Reading mutations in a minibinder against a stress-response A/B barrel protein

The target is a stress-response A/B barrel domain-containing protein.

Target sequence: MMIARWSIEAKFGHKPEVVAEMQRWLREIGSQVGWTPERVRLLNGSIGARESTIQSEVEIADLAELDAVWRKLGSLDAHAAWSRALEPHVVSGTQRWDIFRVIG

Starting binder: SKNGYYSMIFLGNQADIEEAEAQLARVEAAEVSPAARAEQRRNAEDIRYFLRMVRRALREMQQ

The two are predicted to dock like this:
């Protein structure tokens, strides 16, 4: 088992829009790739992590699951449209993936 | 393509490649005990797999 975490920085004053778009992604797009609201945790920085940081994390079986999700998302016009809607509200170039192994 | 570009906000991108390449170099250069070598190899293999995923995503963006 692994955790795949995507992070991005919201522009100052734009956090409500970023959060709304992330929630919309889960409802409309995540379901198409098996990343439903029950599986995905949305996080915002509080202490230690910057208050501008928004993260999405999901437990995955392995990198092959992430690979399949990325391939599917790359083909979905709705995902591209979502990304375009998100772009004005985030700091360009701050998006990143971090992958963790679950110690169990 | 434009769709590929916008998909990059959530998909892997050039910064993910640069970070993963730096991590791979550190993992491969690290001197580890014999007991830790299997984990070191697994870590390197996972990083290489991730790099293939991101590089594919970037190629598709350019089409």
């Amino acid at each position: 088992m692994m955790i795949a975490r995507w992070s991005i920085e919201a522009k100052f004053g734009h956090k409500p829009e970023v959060v709304a778009e992330m929630q919309r992604w889960l409802r409309e797009i995540g379901s198409q790739v098996g990343w439903t609201p029950e599986r995905v945790r949305l996080l915002n920085g509080s202490i230690g992590a910057r208050e501008s940081t928004i993260q999405s994390e999901v437990e995955i079986a392995d990198l092959a699951e992430l690979d399949a999700v990325w391939r599917k998302l790359g083909s979905l016009d709705a995902h591209a449209a979502w990304s375009r809607a998100l772009e004005p509200h985030v700091v360009s170039g701050t998006q990143r993936w971090d992958i963790f192994r679950v110690i169990g | 393509s434009k769709n590929g570009y916008y998909s990059m906000i959530f998909l892997g991108n050039q910064a993910d490649i640069e970070e993963a390449e730096a991590q791979l170099a550190r993992v491969e250069a690290a001197e580890v005990s014999p007991a830790a070598r299997a984990e070191q190899r697994r870590n390197a293999e996972d990083i290489r797999y991730f790099l293939r995923m991101v590089r594919r995503a970037l190629r598709e963006m350019q089409q």

None of these binders has been made or tested, and every structure and binding effect is a prediction.

What happens if the starting binder, our first parent sequence, takes p.Tyr6Ala, p.Ser7Phe, p.Asp46Asn and p.Arg56Gly? The mutant is predicted to bind worse and is set aside. In the binder's loop, Ala6 keeps the old contacts with the target's Ser83 and Arg84, and Phe7 reaches the target's Gly74. Its second helix, however, loses two salt bridges, from position 46 to the target's Arg101 and from position 56 to the target's Asp67. Those losses may explain the decline, even though binder Glu39 picks up Arg101.

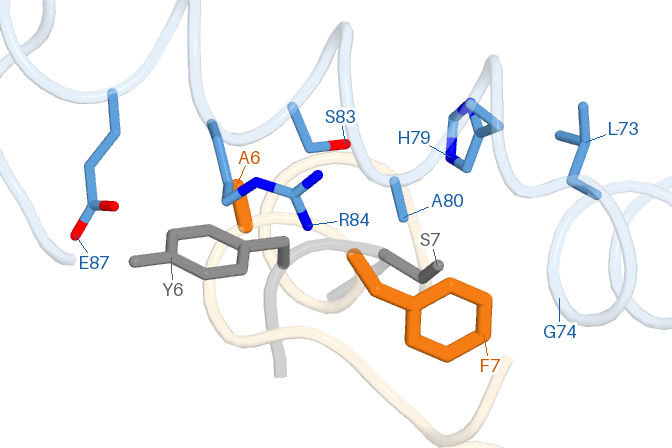
Close-up of p.Tyr6Ala and p.Ser7Phe near the target's Gly74, Ser83 and Arg84, with old side chains in gray, new ones in orange and target residues in blue. In every panel, a dashed line is a polar contact in that particular model; the description keeps to bonds found in a majority of the models.

How about p.Asn3Val, p.Asp16Trp, p.Arg42Glu and p.Asn43Asp? Predicted binding is essentially unchanged, so the parent sequence stays. Trp16, in the binder's first helix, adds contact with the target's Arg96, and Asp43 turns a hydrogen bond with the target's Arg101 into a salt bridge. Positions 3 and 42 touch little or nothing. The binder also shifts, and its Leu11 leaves the target's Leu73, so gains and losses may cancel.

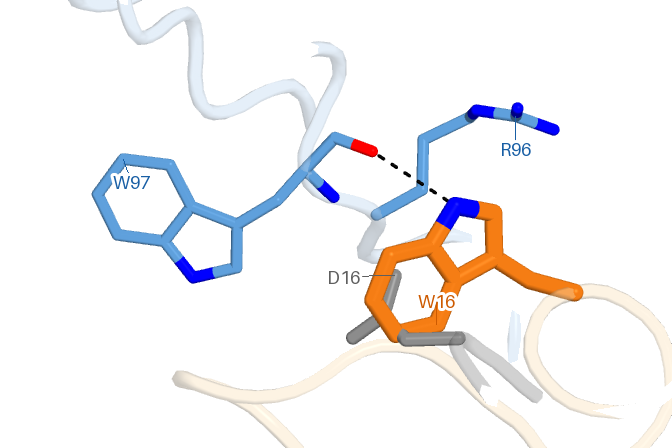
The p.Asp16Trp mutation beside the target's Arg96 and Trp97.

Can the binder take p.Ile9Val, p.Phe10Met, p.Phe50Lys and p.Val54Phe together? This mutant is a far poorer predicted binder, with no reliable placement, and is dropped. In the parent sequence, Ile9 and Phe10 lie against the target's Trp6, while Phe50 and Val54 cover the target's Trp70. A charged lysine on that nonpolar surface is a plausible culprit, but the four mutations cannot be separated.

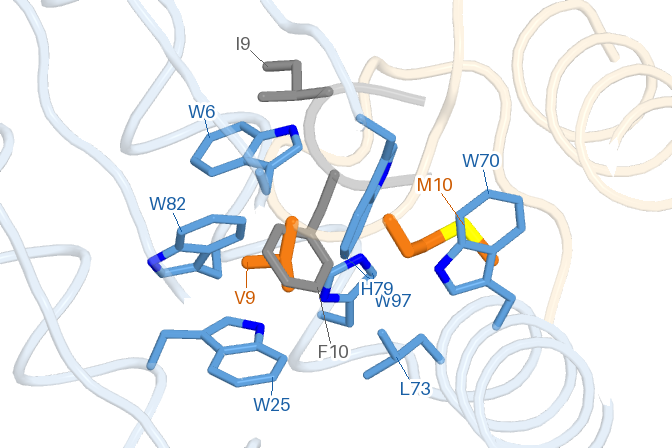
The p.Phe10Met and p.Ile9Val mutations among the target's Trp6, Trp25, Trp82 and Trp97.

What do p.Ile9Val, p.Leu11Ser, p.Phe50Met and p.Met53Gly do? Predicted binding is greatly reduced, the model finds no convincing arrangement, and the parent sequence stands. The binder's Leu11, Phe50 and Met53 all rest on the target's Trp70, so shrinking them together probably strips away much of its cover. Glycine may also loosen the helix.

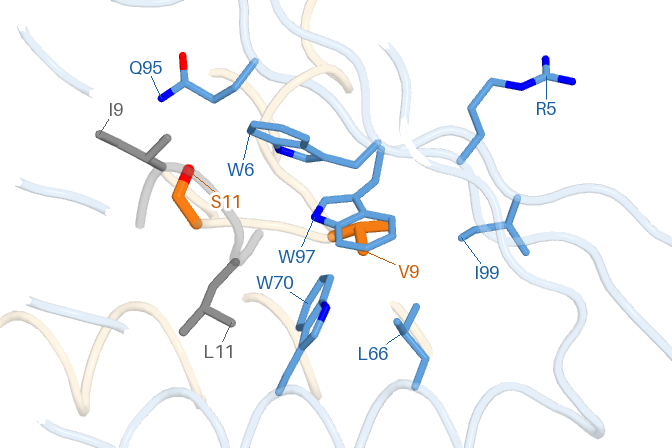
The p.Ile9Val and p.Leu11Ser mutations, laid onto the parent sequence's pose, near the target's Trp6, Trp70 and Trp97.

What about reversing one charge in the first helix, with p.Glu19Arg? The mutant is predicted to bind better and becomes the parent sequence. Glu19 only grazes the target's Arg96, whereas Arg19 lies against it. Two positive charges now sit close together, but arginines can stack their flat guanidinium groups, and the added contact may outweigh the repulsion.

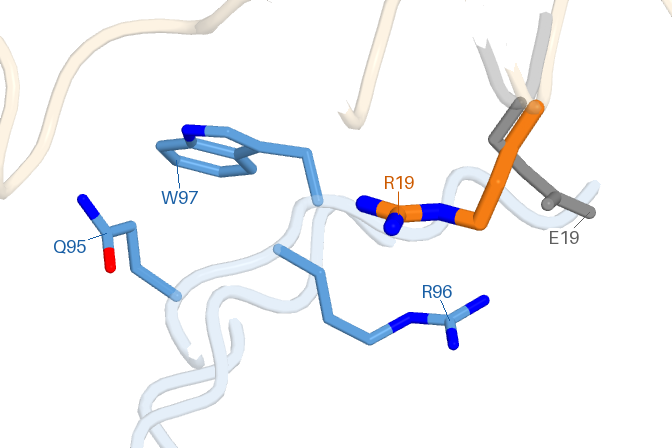
The p.Glu19Arg mutation beside the target's Gln95, Arg96 and Trp97.

Does anything follow from p.Ile9Leu and p.Leu58Val? The pair comes out ahead in the prediction, and both are carried forward. Ile9 meets the target's Trp6, Ser83 and Glu87. Leu9 reaches the target's Leu86, Glu87 and Gln95, and its backbone hydrogen bonds to His79 and Ser83 there. Binder Met8 also settles against the target's His79 and Ala80. Leucine branches farther from the backbone, which may seat the loop better. Position 58 has no lasting contact, though its share is not isolated.

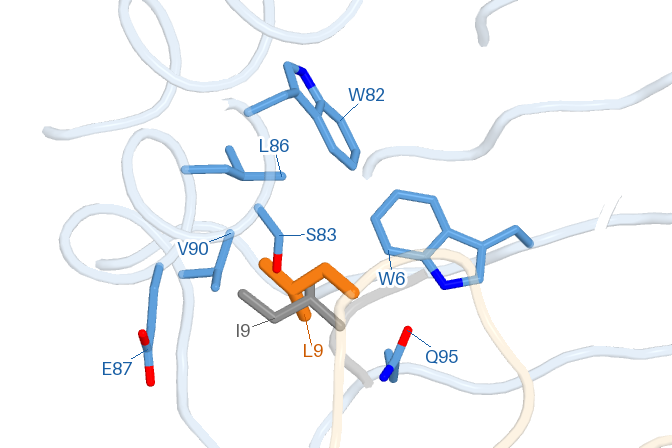
The p.Ile9Leu mutation among the target's Trp6, Ser83, Leu86, Glu87 and Gln95.

Where do p.Tyr5Glu, p.Phe10Met, p.Glu45Arg and p.Met53Ile lead? Predicted binding is improved, and all four enter the parent sequence. Met10 stays among the target's Trp6, Trp25, Trp82 and Trp97, giving up several peripheral contacts but reaching the target's Met22. Its flexible chain may follow this aromatic pocket better than a rigid ring does. Ile53 keeps the target's Leu66, Asp67 and Trp70, and binder Phe50 gains Leu66. Positions 5 and 45 stay off the interface, and no single mutation can claim the gain.

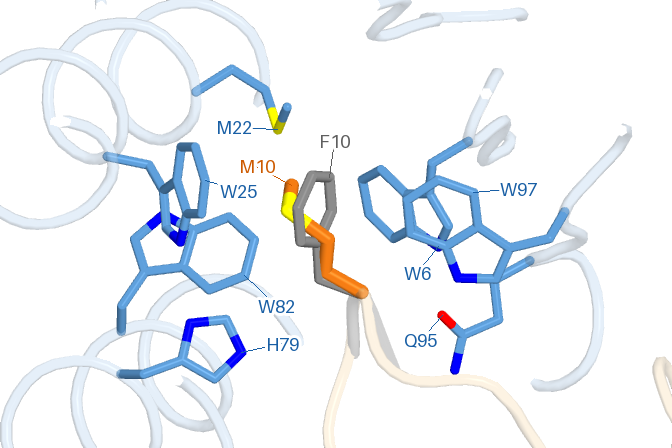
The p.Phe10Met mutation among the target's Trp6, Met22, Trp25, Trp82 and Trp97.

How does a mutant with p.Leu11Phe, p.Asp16Asn, p.Arg42Ala and p.Phe50Ile fare? It is predicted to bind much worse and is discarded. Phe11 loses the target's Leu73, Ala42 retreats from the target's Arg101, and Ile50 trades the target's Leu63, Leu66, Trp70 and Ile99 for Trp97 alone. The binder shifts, and its Met8 comes loose. New hydrogen bonds, including one from Asn16 to the target's Gln95, apparently cannot replace that packing.

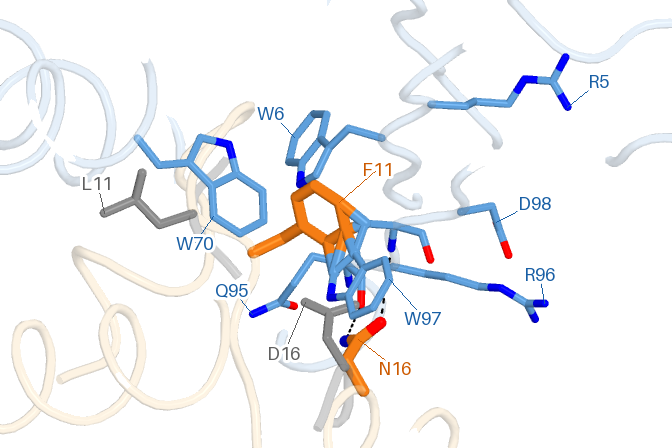
The p.Leu11Phe and p.Asp16Asn mutations near the target's Trp70, Gln95 and Trp97.

What is the effect of p.Ser7Asp with p.Ala15Gly? Predicted binding stays about level, and neither is kept. Serine and aspartate at position 7 both just brush the target's Ser83, and position 15 makes no consistent contact, so there seems little to gain or lose.

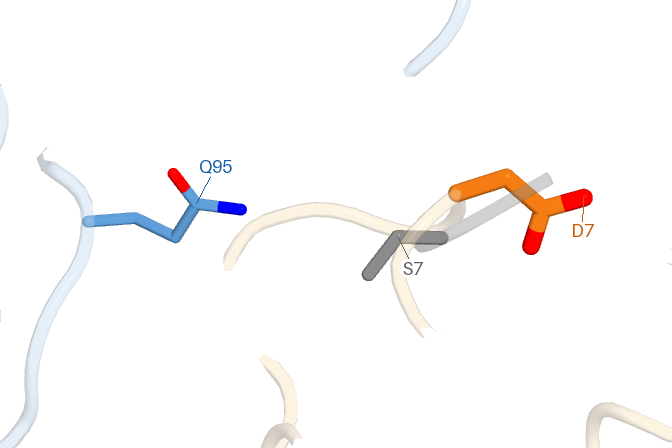
The p.Ser7Asp mutation near the target's Gln95.

Suppose p.Leu9Ile, p.Met10Phe, p.Arg19Glu and p.Ile53Met restore four starting residues: what then? The mutant comes out behind in the prediction, and the parent sequence stays. Ile9 loses the target's Leu86 and Gln95, Phe10 misses the target's Met22, and Glu19 lets go of the target's Arg96. Met53 keeps the same partners, but binder Phe50 slips off the target's Leu63 and Leu66. This supports the four replacements as a group without ranking them.

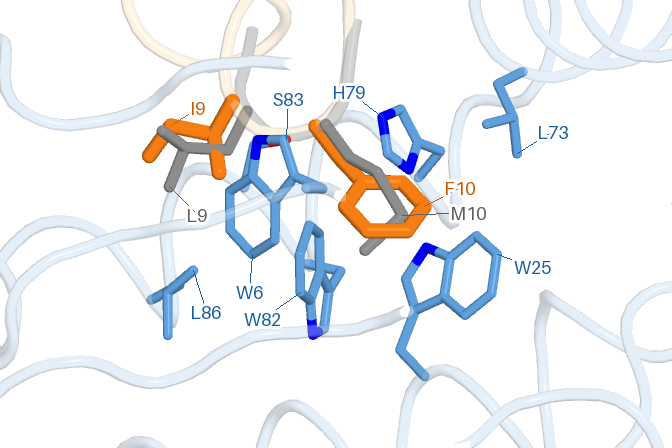
The p.Met10Phe and p.Leu9Ile mutations near the target's Trp6, Trp25, Trp82 and Leu86.

And p.Ser7Asp on its own? Predicted binding is again about the same, and the mutation is not adopted. Asp7 only skims the target's Ser83 and Gln95, as serine does, which suggests that this position tolerates a negative charge without using it.

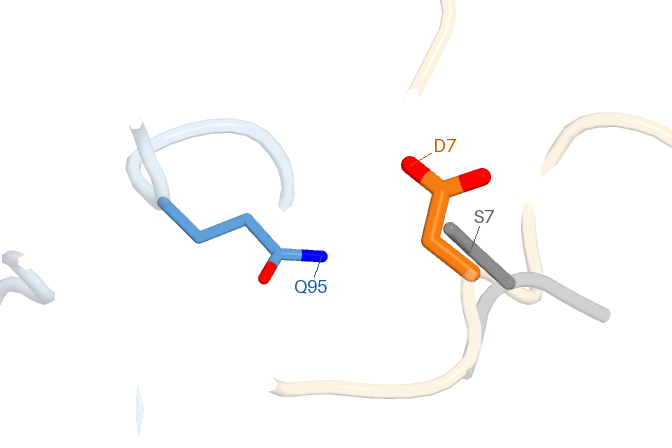
The lone p.Ser7Asp mutation near the target's Gln95.

What comes of p.Tyr6Leu, p.Arg19Asp, p.Ile53Asp and p.Arg56Glu? The result is a much poorer predicted binder that cannot be placed with confidence, and it is dropped. Binder Tyr6 has no stable contact by now, but Arg19 lies on the target's Arg96, Ile53 on the target's Leu66 and Trp70, and Arg56 pairs with the target's Asp67. Acids at 53 and 56 would probably repel Asp67, and the first would also put charge on a nonpolar patch.

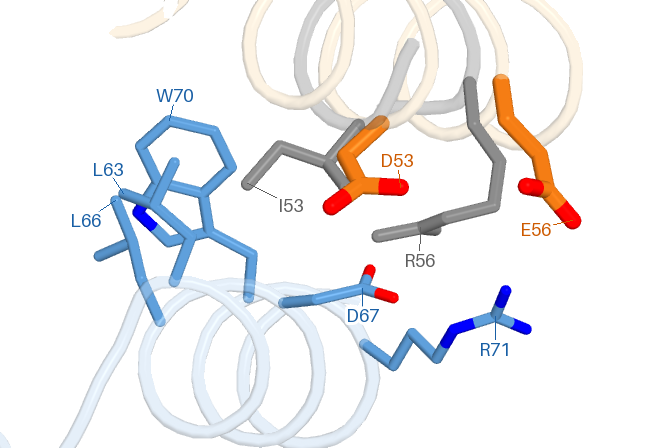
The p.Ile53Asp and p.Arg56Glu mutations, laid onto the parent sequence's pose, by the target's Leu66, Asp67, Trp70 and Arg71.

How do p.Leu11Tyr, p.Gly12Ile, p.Asp16Glu and p.Arg42Asp play out? Predicted binding is sharply reduced, leaving the parent sequence in place. Tyr11 abandons the target's Trp70 and Leu73 for its Trp6, while Ile12 takes over Trp70. Binder Leu9 loses Trp6, and binder Met8 loses its hold too, so the added bulk seems to rearrange the loop. Glu16 adds contact with the target's Arg96, but Asp42 hardly reaches the target's Arg101.

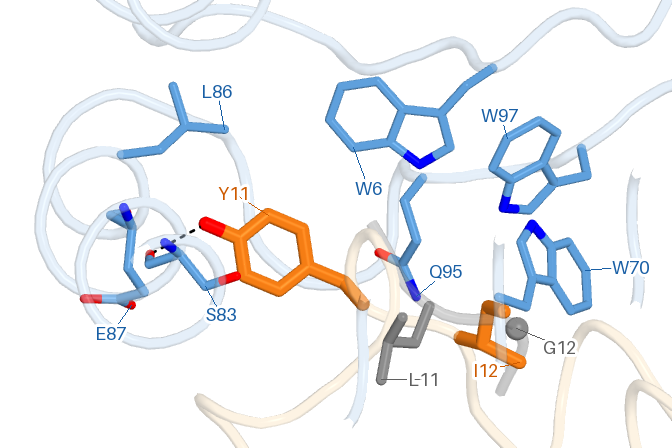
The p.Leu11Tyr and p.Gly12Ile mutations, with the old binder laid onto the new pose, near the target's Trp6, Trp70 and Trp97.

What does p.Leu11Gln do alone? The mutant is predicted to bind worse and is not kept. Gln11 still touches the target's Trp70 and Leu73, and even adds hydrogen bonds to Trp70 and Trp97. Meanwhile, binder Met10 loses its backbone bonds to the target's Gln95 and Trp97. A polar amide probably suits this nonpolar spot less well than leucine and disturbs the neighboring backbone.

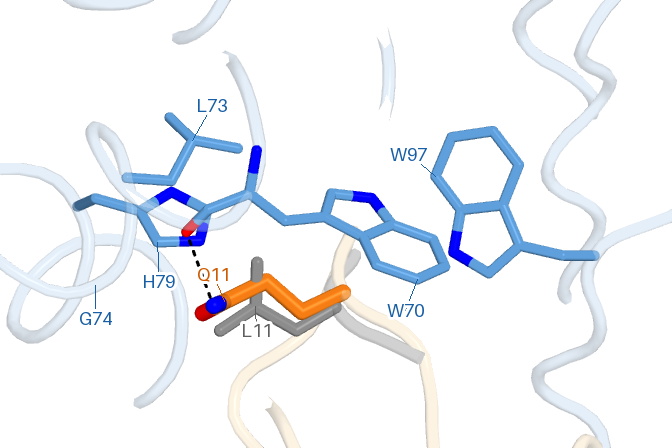
The p.Leu11Gln mutation beside the target's Trp70, Leu73 and Trp97.

What if p.Met8Phe, p.Leu9Val, p.Leu11Phe and p.Arg19Tyr arrive together? This mutant comes out far behind in the prediction and is set aside. Phe8 moves onto the target's Trp6, Leu86, Glu87 and Gln95, where Leu9 sits in the parent sequence, and Val9 is left nearly detached. Phe11 spreads to the target's Gly74 and His79, and Tyr19 hydrogen bonds to the target's Arg96. With binder Met10 losing its packing against the target's Trp97, the loop appears to have slid out of its preferred fit.

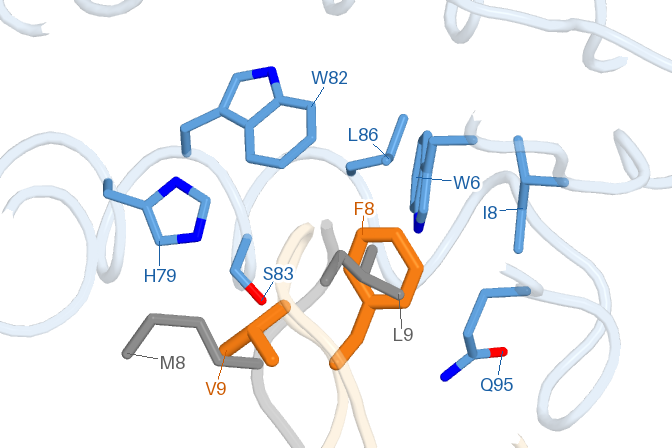
The p.Met8Phe and p.Leu9Val mutations near the target's Trp6, Ile8, Leu86 and Gln95.

What should we expect from p.Met10Arg, p.Arg42Gln, p.Phe50Leu and p.Arg56Gln? Predicted binding is heavily reduced, no dependable complex emerges, and the parent sequence remains. Arg10 would bring a charge into the tryptophan-lined pocket that Met10 fills, which is likely costly. Leu50 would offer less surface than phenylalanine, and Gln56 cannot form a salt bridge with the target's Asp67, so the blame may be shared.

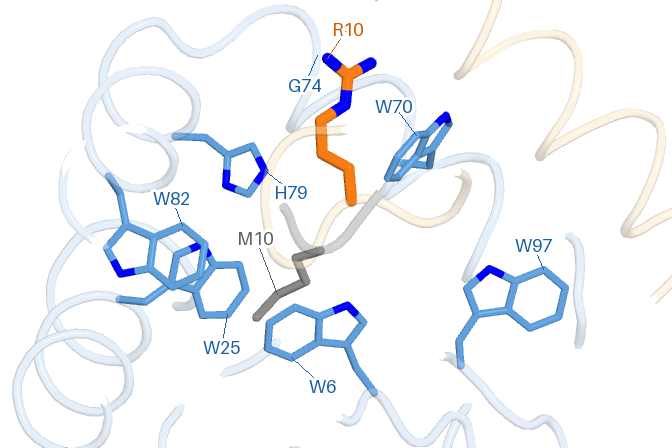
The p.Met10Arg mutation among the target's Trp6, Trp25, Trp82 and Trp97.

How do p.Phe50His and p.Arg56Asn compare with the parent sequence? They give a far poorer predicted binder and are not carried forward. His50 still meets the target's Trp70 and Ile99 but loses its Leu63 and Leu66. Asn56 forfeits the salt bridge to the target's Asp67 and scarcely touches its Arg71. The second helix thus loses both nonpolar packing and a charge pair, and either could matter.

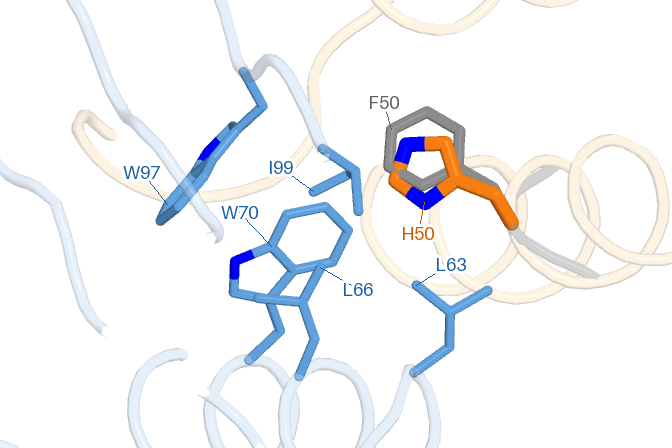
The p.Phe50His mutation near the target's Leu63, Leu66, Trp70 and Ile99.

The best design overall carries p.Tyr5Glu, p.Ile9Leu, p.Phe10Met, p.Glu19Arg, p.Glu45Arg, p.Met53Ile and p.Leu58Val. It is predicted to bind far better than the starting binder, with a confidently modelled interface.

Final binder: SKNGEYSMLMLGNQADIERAEAQLARVEAAEVSPAARAEQRRNARDIRYFLRIVRRAVREMQQ

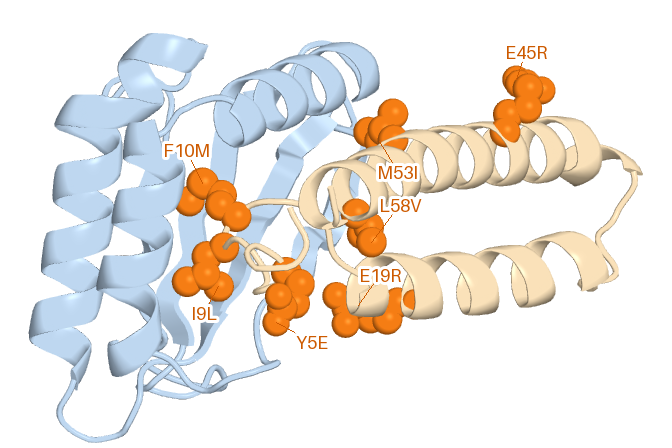
The whole final complex, with the target in pale blue, the binder in pale orange and side chains that differ from the start as orange spheres.

So what does this target want? The predictions favor a binder loop of flexible nonpolar residues: Met8 against the target's His79 and Ala80, Leu9 by its Trp6 and Leu86, Met10 in its tryptophan pocket, and Leu11 on its Trp70 and Leu73. In the first helix, they favor arginine over glutamate at 19, beside the target's Arg96, while binder Asp16 holds the target's Trp97 backbone. In the second, they favor Phe50, Ile53 and Val54 over the target's Trp70 patch, flanked by salt bridges from Asp46 to the target's Arg101 and from Arg56 to the target's Asp67.

The predictions disfavor glutamine at binder position 11. They also disfavor mutants with aromatic rings at 11, charges at 10, 50 or 53, or any tested replacement of Phe50 or Arg56, although those mutations always come in combination and their individual costs remain uncertain.